Side-chain preferences of an antibody Fv modelled against 5-carboxymethyl-2-hydroxymuconate isomerase

The surface that the Fv covered on its target, a bacterial 5-carboxymethyl-2-hydroxymuconate isomerase, consisted mainly of two helical stretches and a short loop following the first. All structures and outcomes described here were computed, and none was measured in an experiment.

Target sequence: MPHLVIDYADSLAPSLDMDAIMDDLHAAAMQSGLFKETDIKVRAESWRHWRLAGNQAPLAHKHGFVNLHCHQLEGRSDDNKSRLADILMEALKPHCEAAREVSVEIVEITRATYRKHKA

Starting Fv: VH: QVQLVQSGAEVKKPGASVKVSCKASGYKFRYSIINWVRQATGQGLEWMGWMSPLLSKEGYAQKFQGRVTMTRNTSISTAYMELSSLRSEDTAVYYCARQKFTGGPEGLSGMDVWGQGTTVTVSS VL: QSVLTQPPSVSAAPGQKVTISCSGSSSNIESLYVYWYQQLPGTAPKLLIYSNNKRPSGIPDRFSGSKSGTSATLGITGLQTGDEADYYCGTSESSYSYDQVFGGGTKLTVL

Co-folded model of the target and the binder:
């Protein structure tokens, strides 16, 4: 832990430098002071089929979404989780000028049910 | 080579402002903290503040709150420190210093790379 | 605001050992990580020790750091005339802050 998981509207792909985004999110997670560098994992997936409520047609300058889930182990304070969400948003949002919606969520994983094997 | 190169010496009158630049090279500028530290002649080091290029955020020492502004231009890997309402007591050498993240539980390392210093003299 | 207290000066002969103390509190030295800096005359400071006792690459092992309770110590063995400098300890202000604190500095004289 943590896993930083990016989901985005496929039509945003030409405007998203995903390598730069993943590098910045890795660095932002480091700057939070909450994680060991070797535990940080980042991945992204596009969605071909999506809908935003109230969006009847694409706007010429903004459309679609970019969402980040940060999965972390339970036990951190609400203040630390709030700071983490802010840090991740500050690193993510500048890349997403074409997106209509950008969101960050902190998701806790129950420690007792987590297992990891490293080869 | 990791380097921080600062702008040249400045002579200012009381009440003026000074803006010192700090150009970084040899590392990814966005991924480290830049600190500003000053030292008057014969005195110790005085921490002024930090700036994060990645997060576009700053923190200032209480003593300088309201007089100092720390900014950056990431396209040229350059940090800036501006000090306003200068007084003779602000005569000092001003340093920028990089502080990176360790990747371990301690978070920040020490300030491992320092600029050469910029002498600011405030006299009437 | 945290305060870190160092002796204003220490001295020792070439070849000998010296220690430089840095006194703080439970909220800084005891609970946080300590840094040490060397400042040779007319130069910028240089990092000697980070994370209480770790040396950056290029710092010889005759420089060491330790901490016990609310006090940290820089140790220098095999003193050389080139070690004549000002030495500063430092910490962050808290575990969730990037704010930094320096000690008042200690002038080392090698007699």
């Amino acid at each position: 832990m943590p896993h930083l998981v990016i989901d985005y509207a496929d039509s945003l792909a030409p405007s998203l430098d995903m390598d730069a985004i993943m590098d910045d999110l890795h660095a932002a997670a480091m700057q939070s002071g909450l994680f060991k560098e070797t535990d940080i994992k980042v991945r992204a997936e596009s969605w071909r089929h999506w809908r935003l409520a109230g969006n009847q047609a694409p706007l010429a300058h903004k459309h679609g979404f970019v969402n980040l889930h940060c999965h972390q182990l339970e036990g951190r304070s609400d203040d630390n989780k709030s700071r983490l969400a802010d840090i991740l948003m500050e690193a993510l949002k500048p890349h997403c000028e074409a997106a209509r919606e950008v969101s960050v969520e902190i998701v806790e994983i129950t420690r007792a049910t987590y297992r990891k094997h490293k080869a | 080579q990791v380097q921080l190169v600062q702008s040249g010496a400045e002579v200012k009158k009381p009440g003026a402002s000074v803006k010192v630049s700090c150009k970084a090279s040899g590392y990814k500028f966005r991924y480290s903290i830049i600190n500003w530290v000053r030292q008057a002649t014969g005195q110790g080091l005085e921490w002024m503040g930090w700036m994060s290029p990645l997060l576009s955020k700053e923190g200032y020492a209480q003593k300088f709150q309201g007089r100092v502004t720390m900014t950056r231009n990431t396209s040229i890997s350059t940090a800036y420190m501006e000090l306003s309402s200068l007084r003779s007591e602000d005569t000092a050498v001003y340093y920028c210093a990089r502080q990176k993240f360790t990747g371990g539980p301690e978070g920040l390392s020490g300030m491992d790379v320092w600029g050469q210093g910029t002498t600011v003299t405030v006299s009437s | 605001q945290s305060v870190l207290t160092q002796p204003p000066s220490v001295s020792a002969a070439p070849g000998q050992k010296v220690t430089i103390s840095c006194s703080g509190s439970s909220s800084n030295i005891e609970s946080l990580y300590v840094y040490w800096y060397q400042q040779l005359p007319g130069t910028a400071p240089k990092l000697l020790i980070y994370s209480n006792n770790k040396r950056p690459s290029g710092i010889p092992d005759r420089f060491s750091g330790s901490k016990s309770g609310t006090s940290a110590t820089l140790g220098i063995t095999g003193l050389q005339t080139g070690d004549e400098a000002d030495y500063y300890c430092g910490t962050s202000e808290s575990s969730y802050s990037y704010d930094q604190v320096f000690g008042g500095g200690t002038k080392l004289t090698v007699l």

Binder residues carry the prefix H: (heavy chain) or L: (light chain), and target residues have none. Numbering is sequential along each chain and follows no antibody scheme.

In the starting model, H:Arg30 formed a salt bridge with Asp24, while H:Tyr31 and H:Leu54 lay along the same helix. Gln31 was engaged by H:Ser52, H:Phe101 and L:Tyr98, and H:Gly103 made a main-chain hydrogen bond with Glu37. On the second helix, H:Leu55 met Ile87 and H:Lys57 met Glu90. Each round altered the best design so far, the incumbent, and was judged against it.

Round 1 introduced H:R30Q + H:S32M + H:S52I, which ranked far worse. The substitutions removed the charge that paired with Asp24 and the hydroxyl that bonded to Gln31, and enlarged H:Ser32, which had only grazed Gln31. The variant could not be placed reliably on the target, and any of these changes may have been responsible.

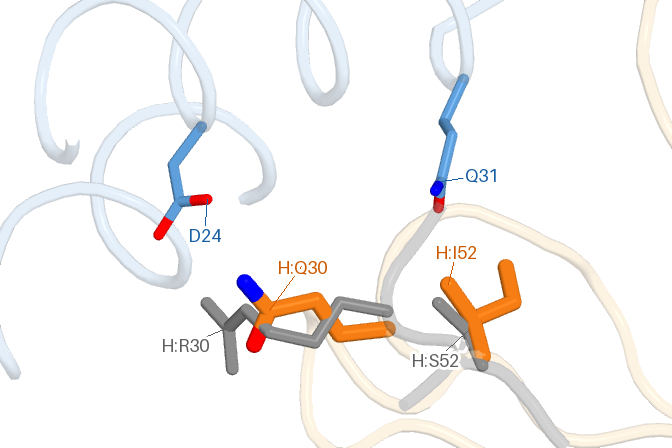
H:R30Q and H:S52I are laid onto the earlier pose near Asp24 and Gln31, with old side chains gray, new ones orange and target residues blue. Dashes in these pictures mark polar contacts in a single prediction; the description keeps to bonds found in a majority of the models.

In round 2, H:R30N + H:L54E + H:L55N was predicted to be strongly deleterious and gave no trustworthy pose. H:Leu54 had rested against Asp24, Ala27, Ala28 and Gln31, and H:Leu55 against Ile87. Polar side chains probably suited this partly nonpolar patch poorly, although the salt-bridging arginine was removed at the same time.

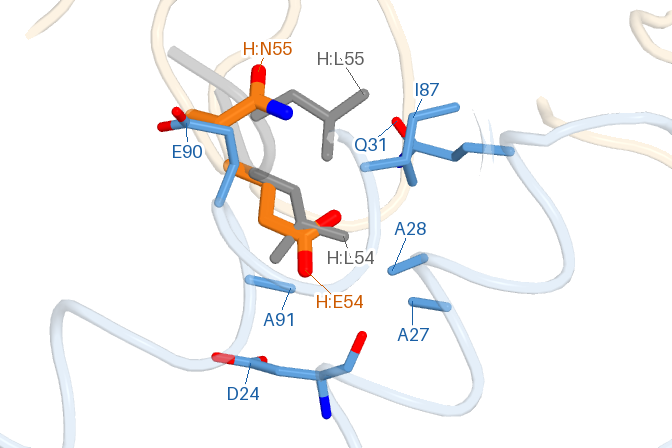
H:L54E and H:L55N are overlaid on the earlier pose beside Asp24, Ala27, Ala28, Gln31 and Ile87.

The single substitution of round 3, L:Y96H, ranked far worse. The tyrosine had made only marginal contact with Arg83, and the histidine variant had no dependable pose. So slight a contact did not explain so large a penalty.

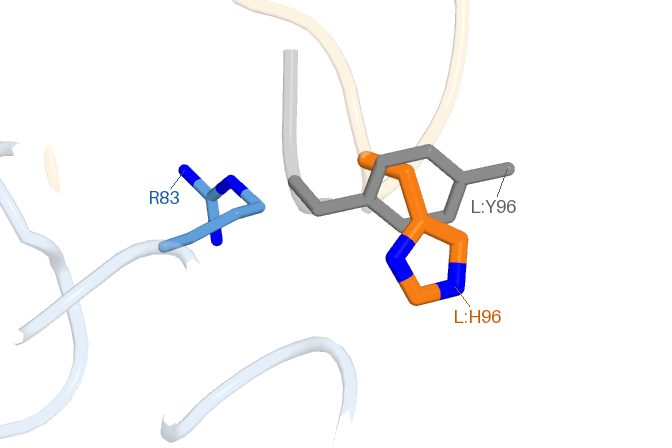
L:Y96H is shown on the earlier pose next to Arg83.

Round 4 tested H:L54D alone, and the prediction was strongly deleterious. A short carboxylate replaced the leucine that had covered Ala27 and Ala28, and no reliable placement remained. Lost nonpolar contact and repulsion from Asp24 were plausible causes, and would also fit the glutamate of round 2.

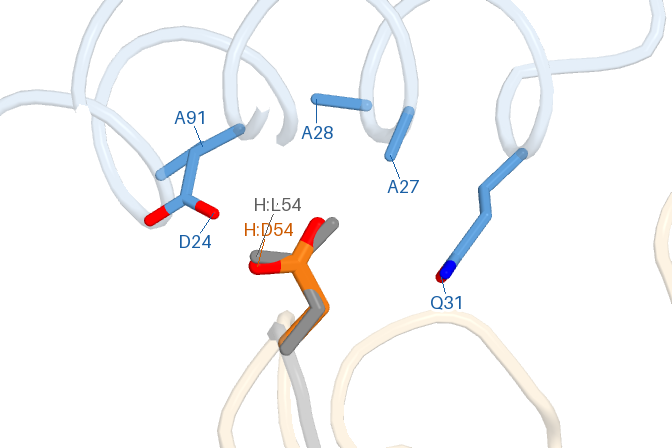
H:L54D is superimposed on the earlier pose among Asp24, Ala27, Ala28 and Gln31.

With H:K28D, round 5 ranked far worse. H:Lys28 had no persistent partner, yet its replacement left the pose uncertain. The contacts offered no explanation, though a negative charge may have been unwelcome near Asp23.

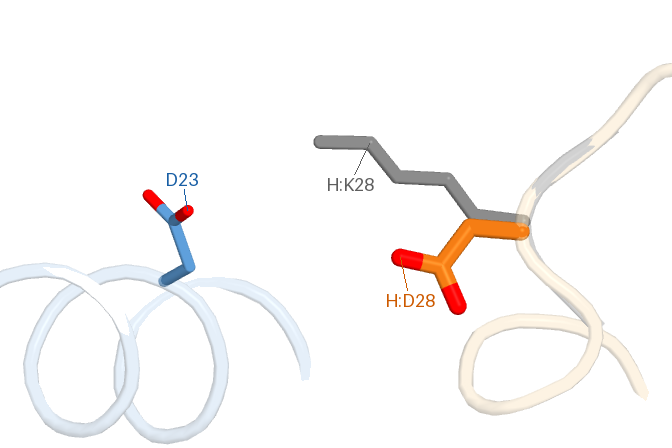
H:K28D appears on the earlier pose with Asp23.

Round 6 combined H:G104E + L:Y98S and ranked better, becoming the incumbent. The new glutamate brushed Leu34, where glycine had made no stable contact, while the serine gave up the tyrosine's hydrogen bond to the Gln31 backbone. The pose shifted: H:Tyr31 lost its contact with Asp23 and its bond to Asp24, bonding instead to His26 and lying against His26 and Met30, and H:Leu55 left Ile87. The gain could not be assigned to either substitution alone.

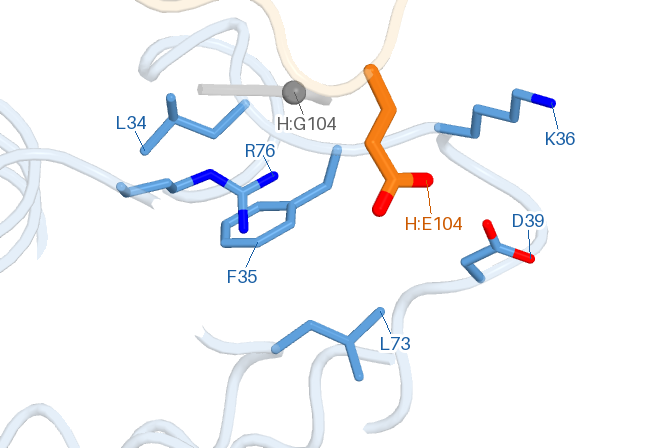
H:G104E is shown near Leu34, Phe35 and Lys36, with the old binder laid onto the new pose.

H:Y31L, in round 7, was predicted to be strongly deleterious. In the incumbent, the tyrosine had spanned His26, Ala27, Met30 and Glu37, hydrogen bonding to His26 and Glu37. Leucine offered neither the ring nor the hydroxyl, which may be why no convincing pose emerged.

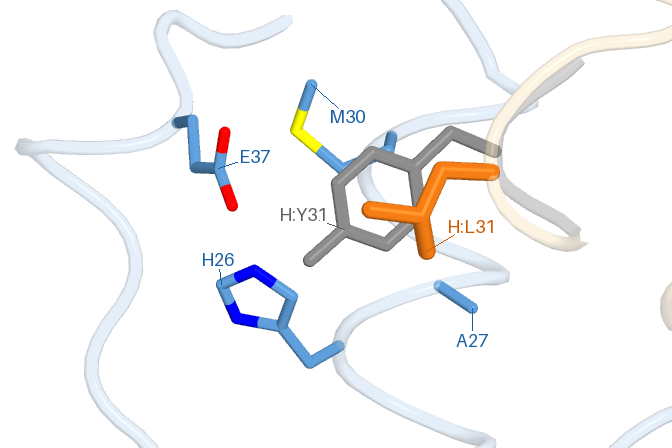
H:Y31L is laid onto the earlier pose beside His26, Ala27, Met30 and Glu37.

In round 8, H:S52Y ranked far worse. The serine had hydrogen bonded to Gln31, whereas the tyrosine variant could not be positioned with confidence. Since tyrosine also carries a hydroxyl, its bulk and reach were the likelier difficulty.

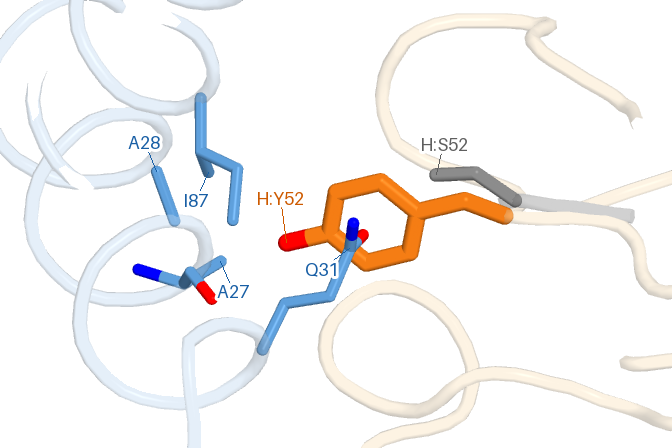
H:S52Y is overlaid on the earlier pose with Ala27, Ala28, Gln31 and Ile87.

Round 9 tried H:S52N at the same position, which was predicted to be beneficial and was carried forward. Asparagine preserved the hydrogen bond to Gln31, and the pose moved so that H:Tyr31 left His26 and Met30, returning to Asp23 and Asp24 and bonding to the latter. Taken with the tyrosine and, less directly, the isoleucine of round 1, this suggested a preference for a compact polar side chain.

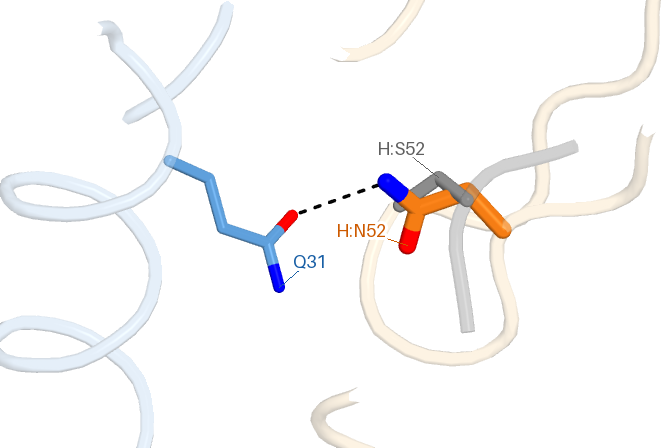
H:S52N is shown facing Gln31.

The pair in round 10, L:Y96L + L:S98Y, was predicted to be neutral, so the incumbent stood. L:Tyr96 had by then settled against Ile87; the leucine instead lay against Arg83 and bonded to it through its own backbone. L:Tyr98 recovered the bond to the Gln31 backbone, but H:Pro105 lost contact with Phe35. These gains and losses apparently balanced.

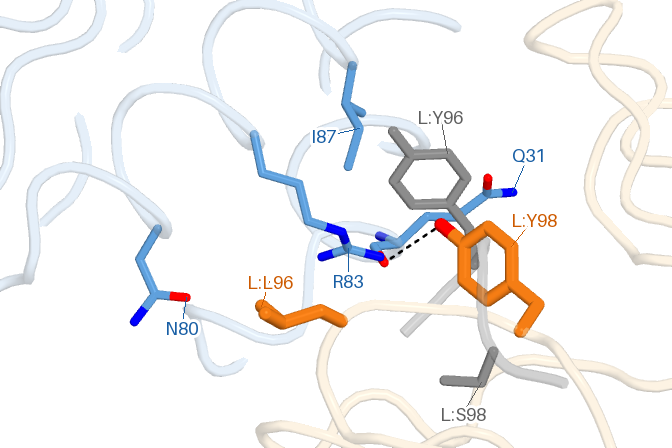
L:Y96L and L:S98Y appear with Gln31, Asn80, Arg83 and Ile87, the old binder overlaid on the new pose.

Round 11, H:R30N + H:E104D + H:P105Q, ranked worse. The Asp24 salt bridge gave way to a bond from the H:Asn30 backbone to Gln31. H:Pro105 had rested on Phe35 and Lys36, whereas the glutamine only skimmed Asn80 and Arg83, and H:Asp104 made equally faint contacts. As the pose shifted, H:Tyr31 moved from the aspartates to Met30 and Glu37. Losing either the salt bridge or the proline's fit could have accounted for the decline.

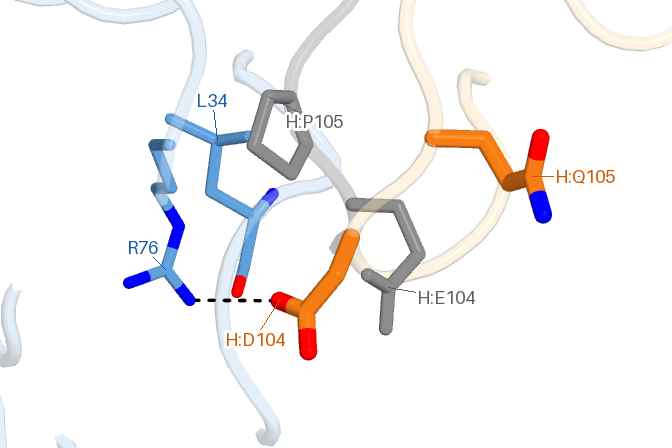
H:P105Q and H:E104D are drawn with Leu34 and Arg76, the old binder laid onto the new pose.

In round 12, H:E104G + L:S98Y reversed the substitutions of round 6 and was predicted to be deleterious. The glutamate's light contacts with Phe35 and Lys36 disappeared, and the tyrosine scarcely reached Gln31. Although H:Leu55 gained Glu90, H:Gly103 lost its bond with Glu37, H:Pro105 left Phe35 and H:Tyr31 left Asp23. H:Glu104 may have helped to position its neighbours in CDR-H3, but it was never changed alone.

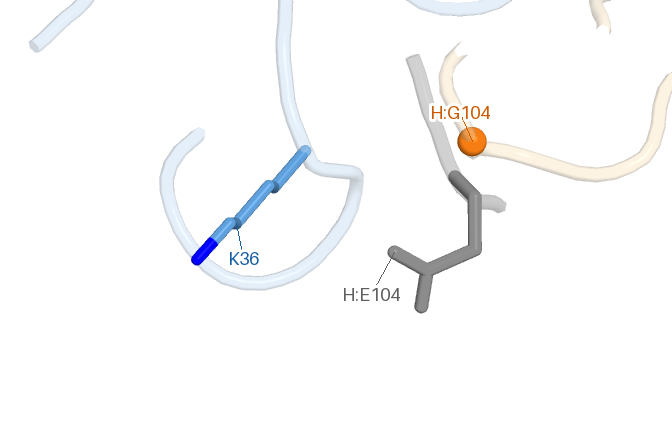
H:E104G is shown beside Lys36.

H:F101H + H:G103H + L:Y96S ranked worse in round 13. H:Phe101 had covered Met30 and Gln31, while its replacement merely grazed Met30. H:His103 leaned on Lys36 but lacked the glycine's main-chain bond with Glu37, and L:Ser96 lost the contact with Ile87. The pose also shifted, leaving the individual costs unresolved.

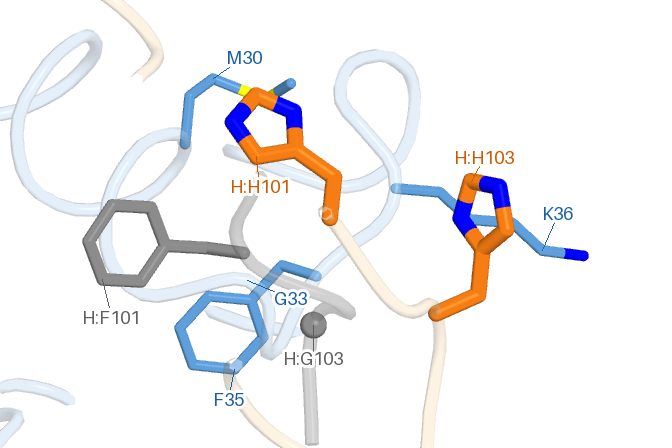
H:G103H and H:F101H appear near Met30, Gly33, Phe35 and Lys36, with the old binder superimposed on the new pose.

Round 14 introduced H:E106G + L:Y96L + L:S98Y, which ranked better and became the incumbent. L:Leu96 exchanged the tyrosine's contact with Ile87 for Asp79, Asn80 and Arg83, adding a backbone bond to Arg83. L:Tyr98 bonded to the Gln31 backbone, and H:Leu55 gained Glu90, while H:Tyr31 left Asp23. Because the light-chain pair had been neutral in round 10, the improvement could be traced to H:E106G in this background. Glycine kept the same main-chain bond with Gly33, so it perhaps helped by freeing the loop or removing an unhelpful charge.

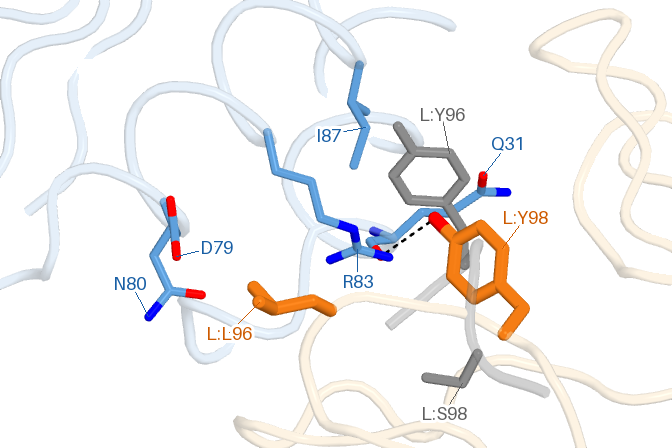
L:Y96L and L:S98Y are shown with Gln31, Asp79, Asn80, Arg83 and Ile87, the old binder laid onto the new pose.

For round 15, H:Y31W + L:S97N, the prediction was deleterious. Tryptophan lay against Asp23, His26 and Ala27 and bonded to the Asp23 backbone, but lacked the tyrosine's bond to Asp24. L:Asn97 lost the serine's faint contact with Arg83. H:Lys28 gained a salt bridge with Asp23, yet H:Lys57 no longer rested on Glu90 and L:Leu96 left Arg83, suggesting that the new contacts on the first helix did not repay the losses on the second.

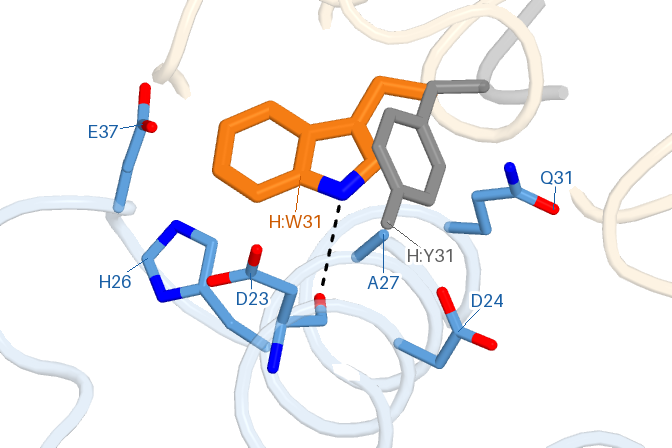
H:Y31W is drawn among Asp23, Asp24, His26 and Ala27.

In round 16, H:F101R ranked far worse. Arginine still reached Met30, added Gly33 and bonded to the Gln31 backbone, but the ring's packing against Gln31 was gone, as was the bond from L:Leu96 to Arg83. The new hydrogen bond probably could not offset the cost of placing a charge where an aromatic ring had sat.

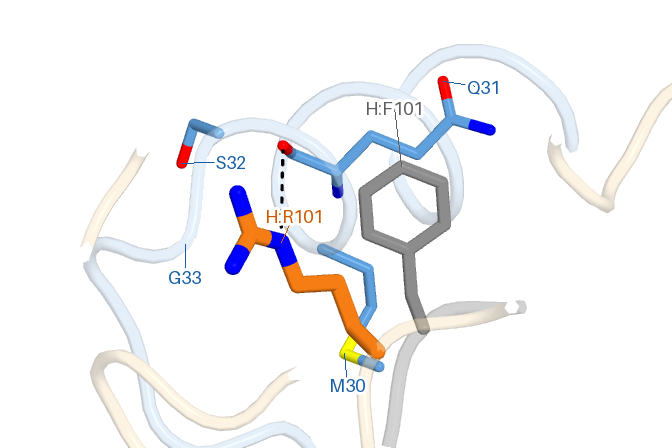
H:F101R is shown with Met30, Gln31, Ser32 and Gly33.

Round 17 combined H:F101P + H:E104G + H:M111N and ranked worse. Proline retained Met30 but not Gln31, H:Gly104 only skimmed the target loop, and neither H:Met111 nor its replacement had a lasting partner. H:Gly103 lost its bond with Glu37, and H:Pro105 left Phe35 and Lys36. This resembled round 12, which shared H:E104G, though the other substitutions may also have contributed.

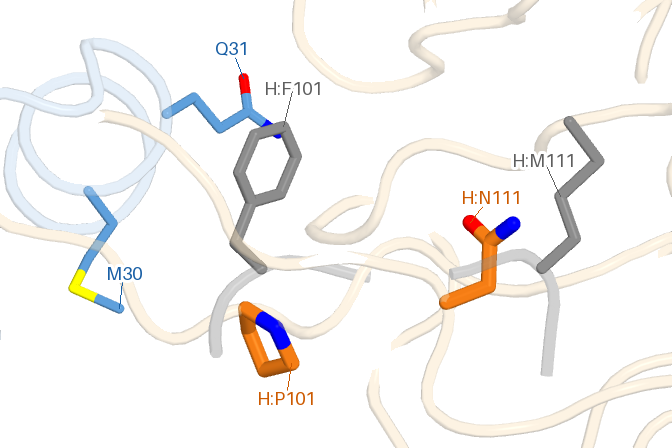
H:F101P and H:M111N appear with Met30 and Gln31.

The best design overall was that of round 14, which ranked far better than the start and had a confidently predicted interface. It differed from the start by H:S52N + H:G104E + H:E106G + L:Y96L, with L:Tyr98 having been replaced and then restored.

Final Fv: VH: QVQLVQSGAEVKKPGASVKVSCKASGYKFRYSIINWVRQATGQGLEWMGWMNPLLSKEGYAQKFQGRVTMTRNTSISTAYMELSSLRSEDTAVYYCARQKFTGEPGGLSGMDVWGQGTTVTVSS VL: QSVLTQPPSVSAAPGQKVTISCSGSSSNIESLYVYWYQQLPGTAPKLLIYSNNKRPSGIPDRFSGSKSGTSATLGITGLQTGDEADYYCGTSESSLSYDQVFGGGTKLTVL

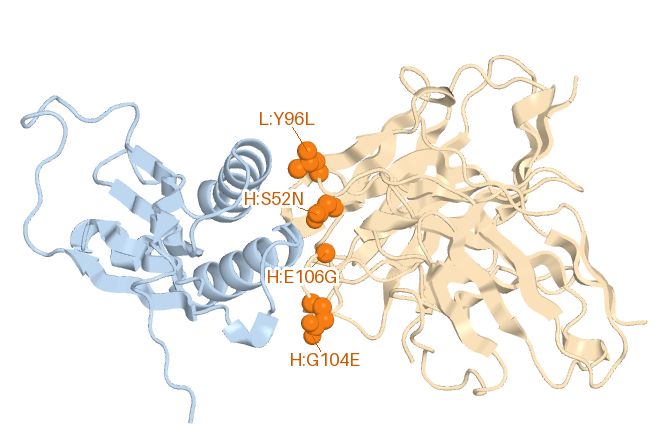
The whole final complex is shown with the target pale blue, the binder pale orange and the side chains that differ from the start as orange spheres.

On the first helix, the predictions favored a positive charge and a hydrogen-bonding aromatic at Asp24 (H:Arg30 and H:Tyr31), with a nonpolar side chain over Ala27 and Ala28 (H:Leu54). Around Gln31 they favored the compact polar H:Asn52 and the uncharged ring of H:Phe101, accompanied in the best design by L:Tyr98. Along the target loop, H:Gly103 and H:Gly106 supplied main-chain bonds and H:Pro105 covered Phe35 and Lys36, possibly supported by H:Glu104. The second helix was met by H:Leu55 and L:Leu96, and by H:Lys57 in a salt bridge with Glu90, although none of these was shown to help on its own. The clearest things to avoid, by prediction, were acidic replacements for H:Lys28 or H:Leu54, leucine in place of H:Tyr31, a bulky ring in place of H:Asn52, arginine in place of H:Phe101 and, for reasons that remained unclear, histidine at position L:96.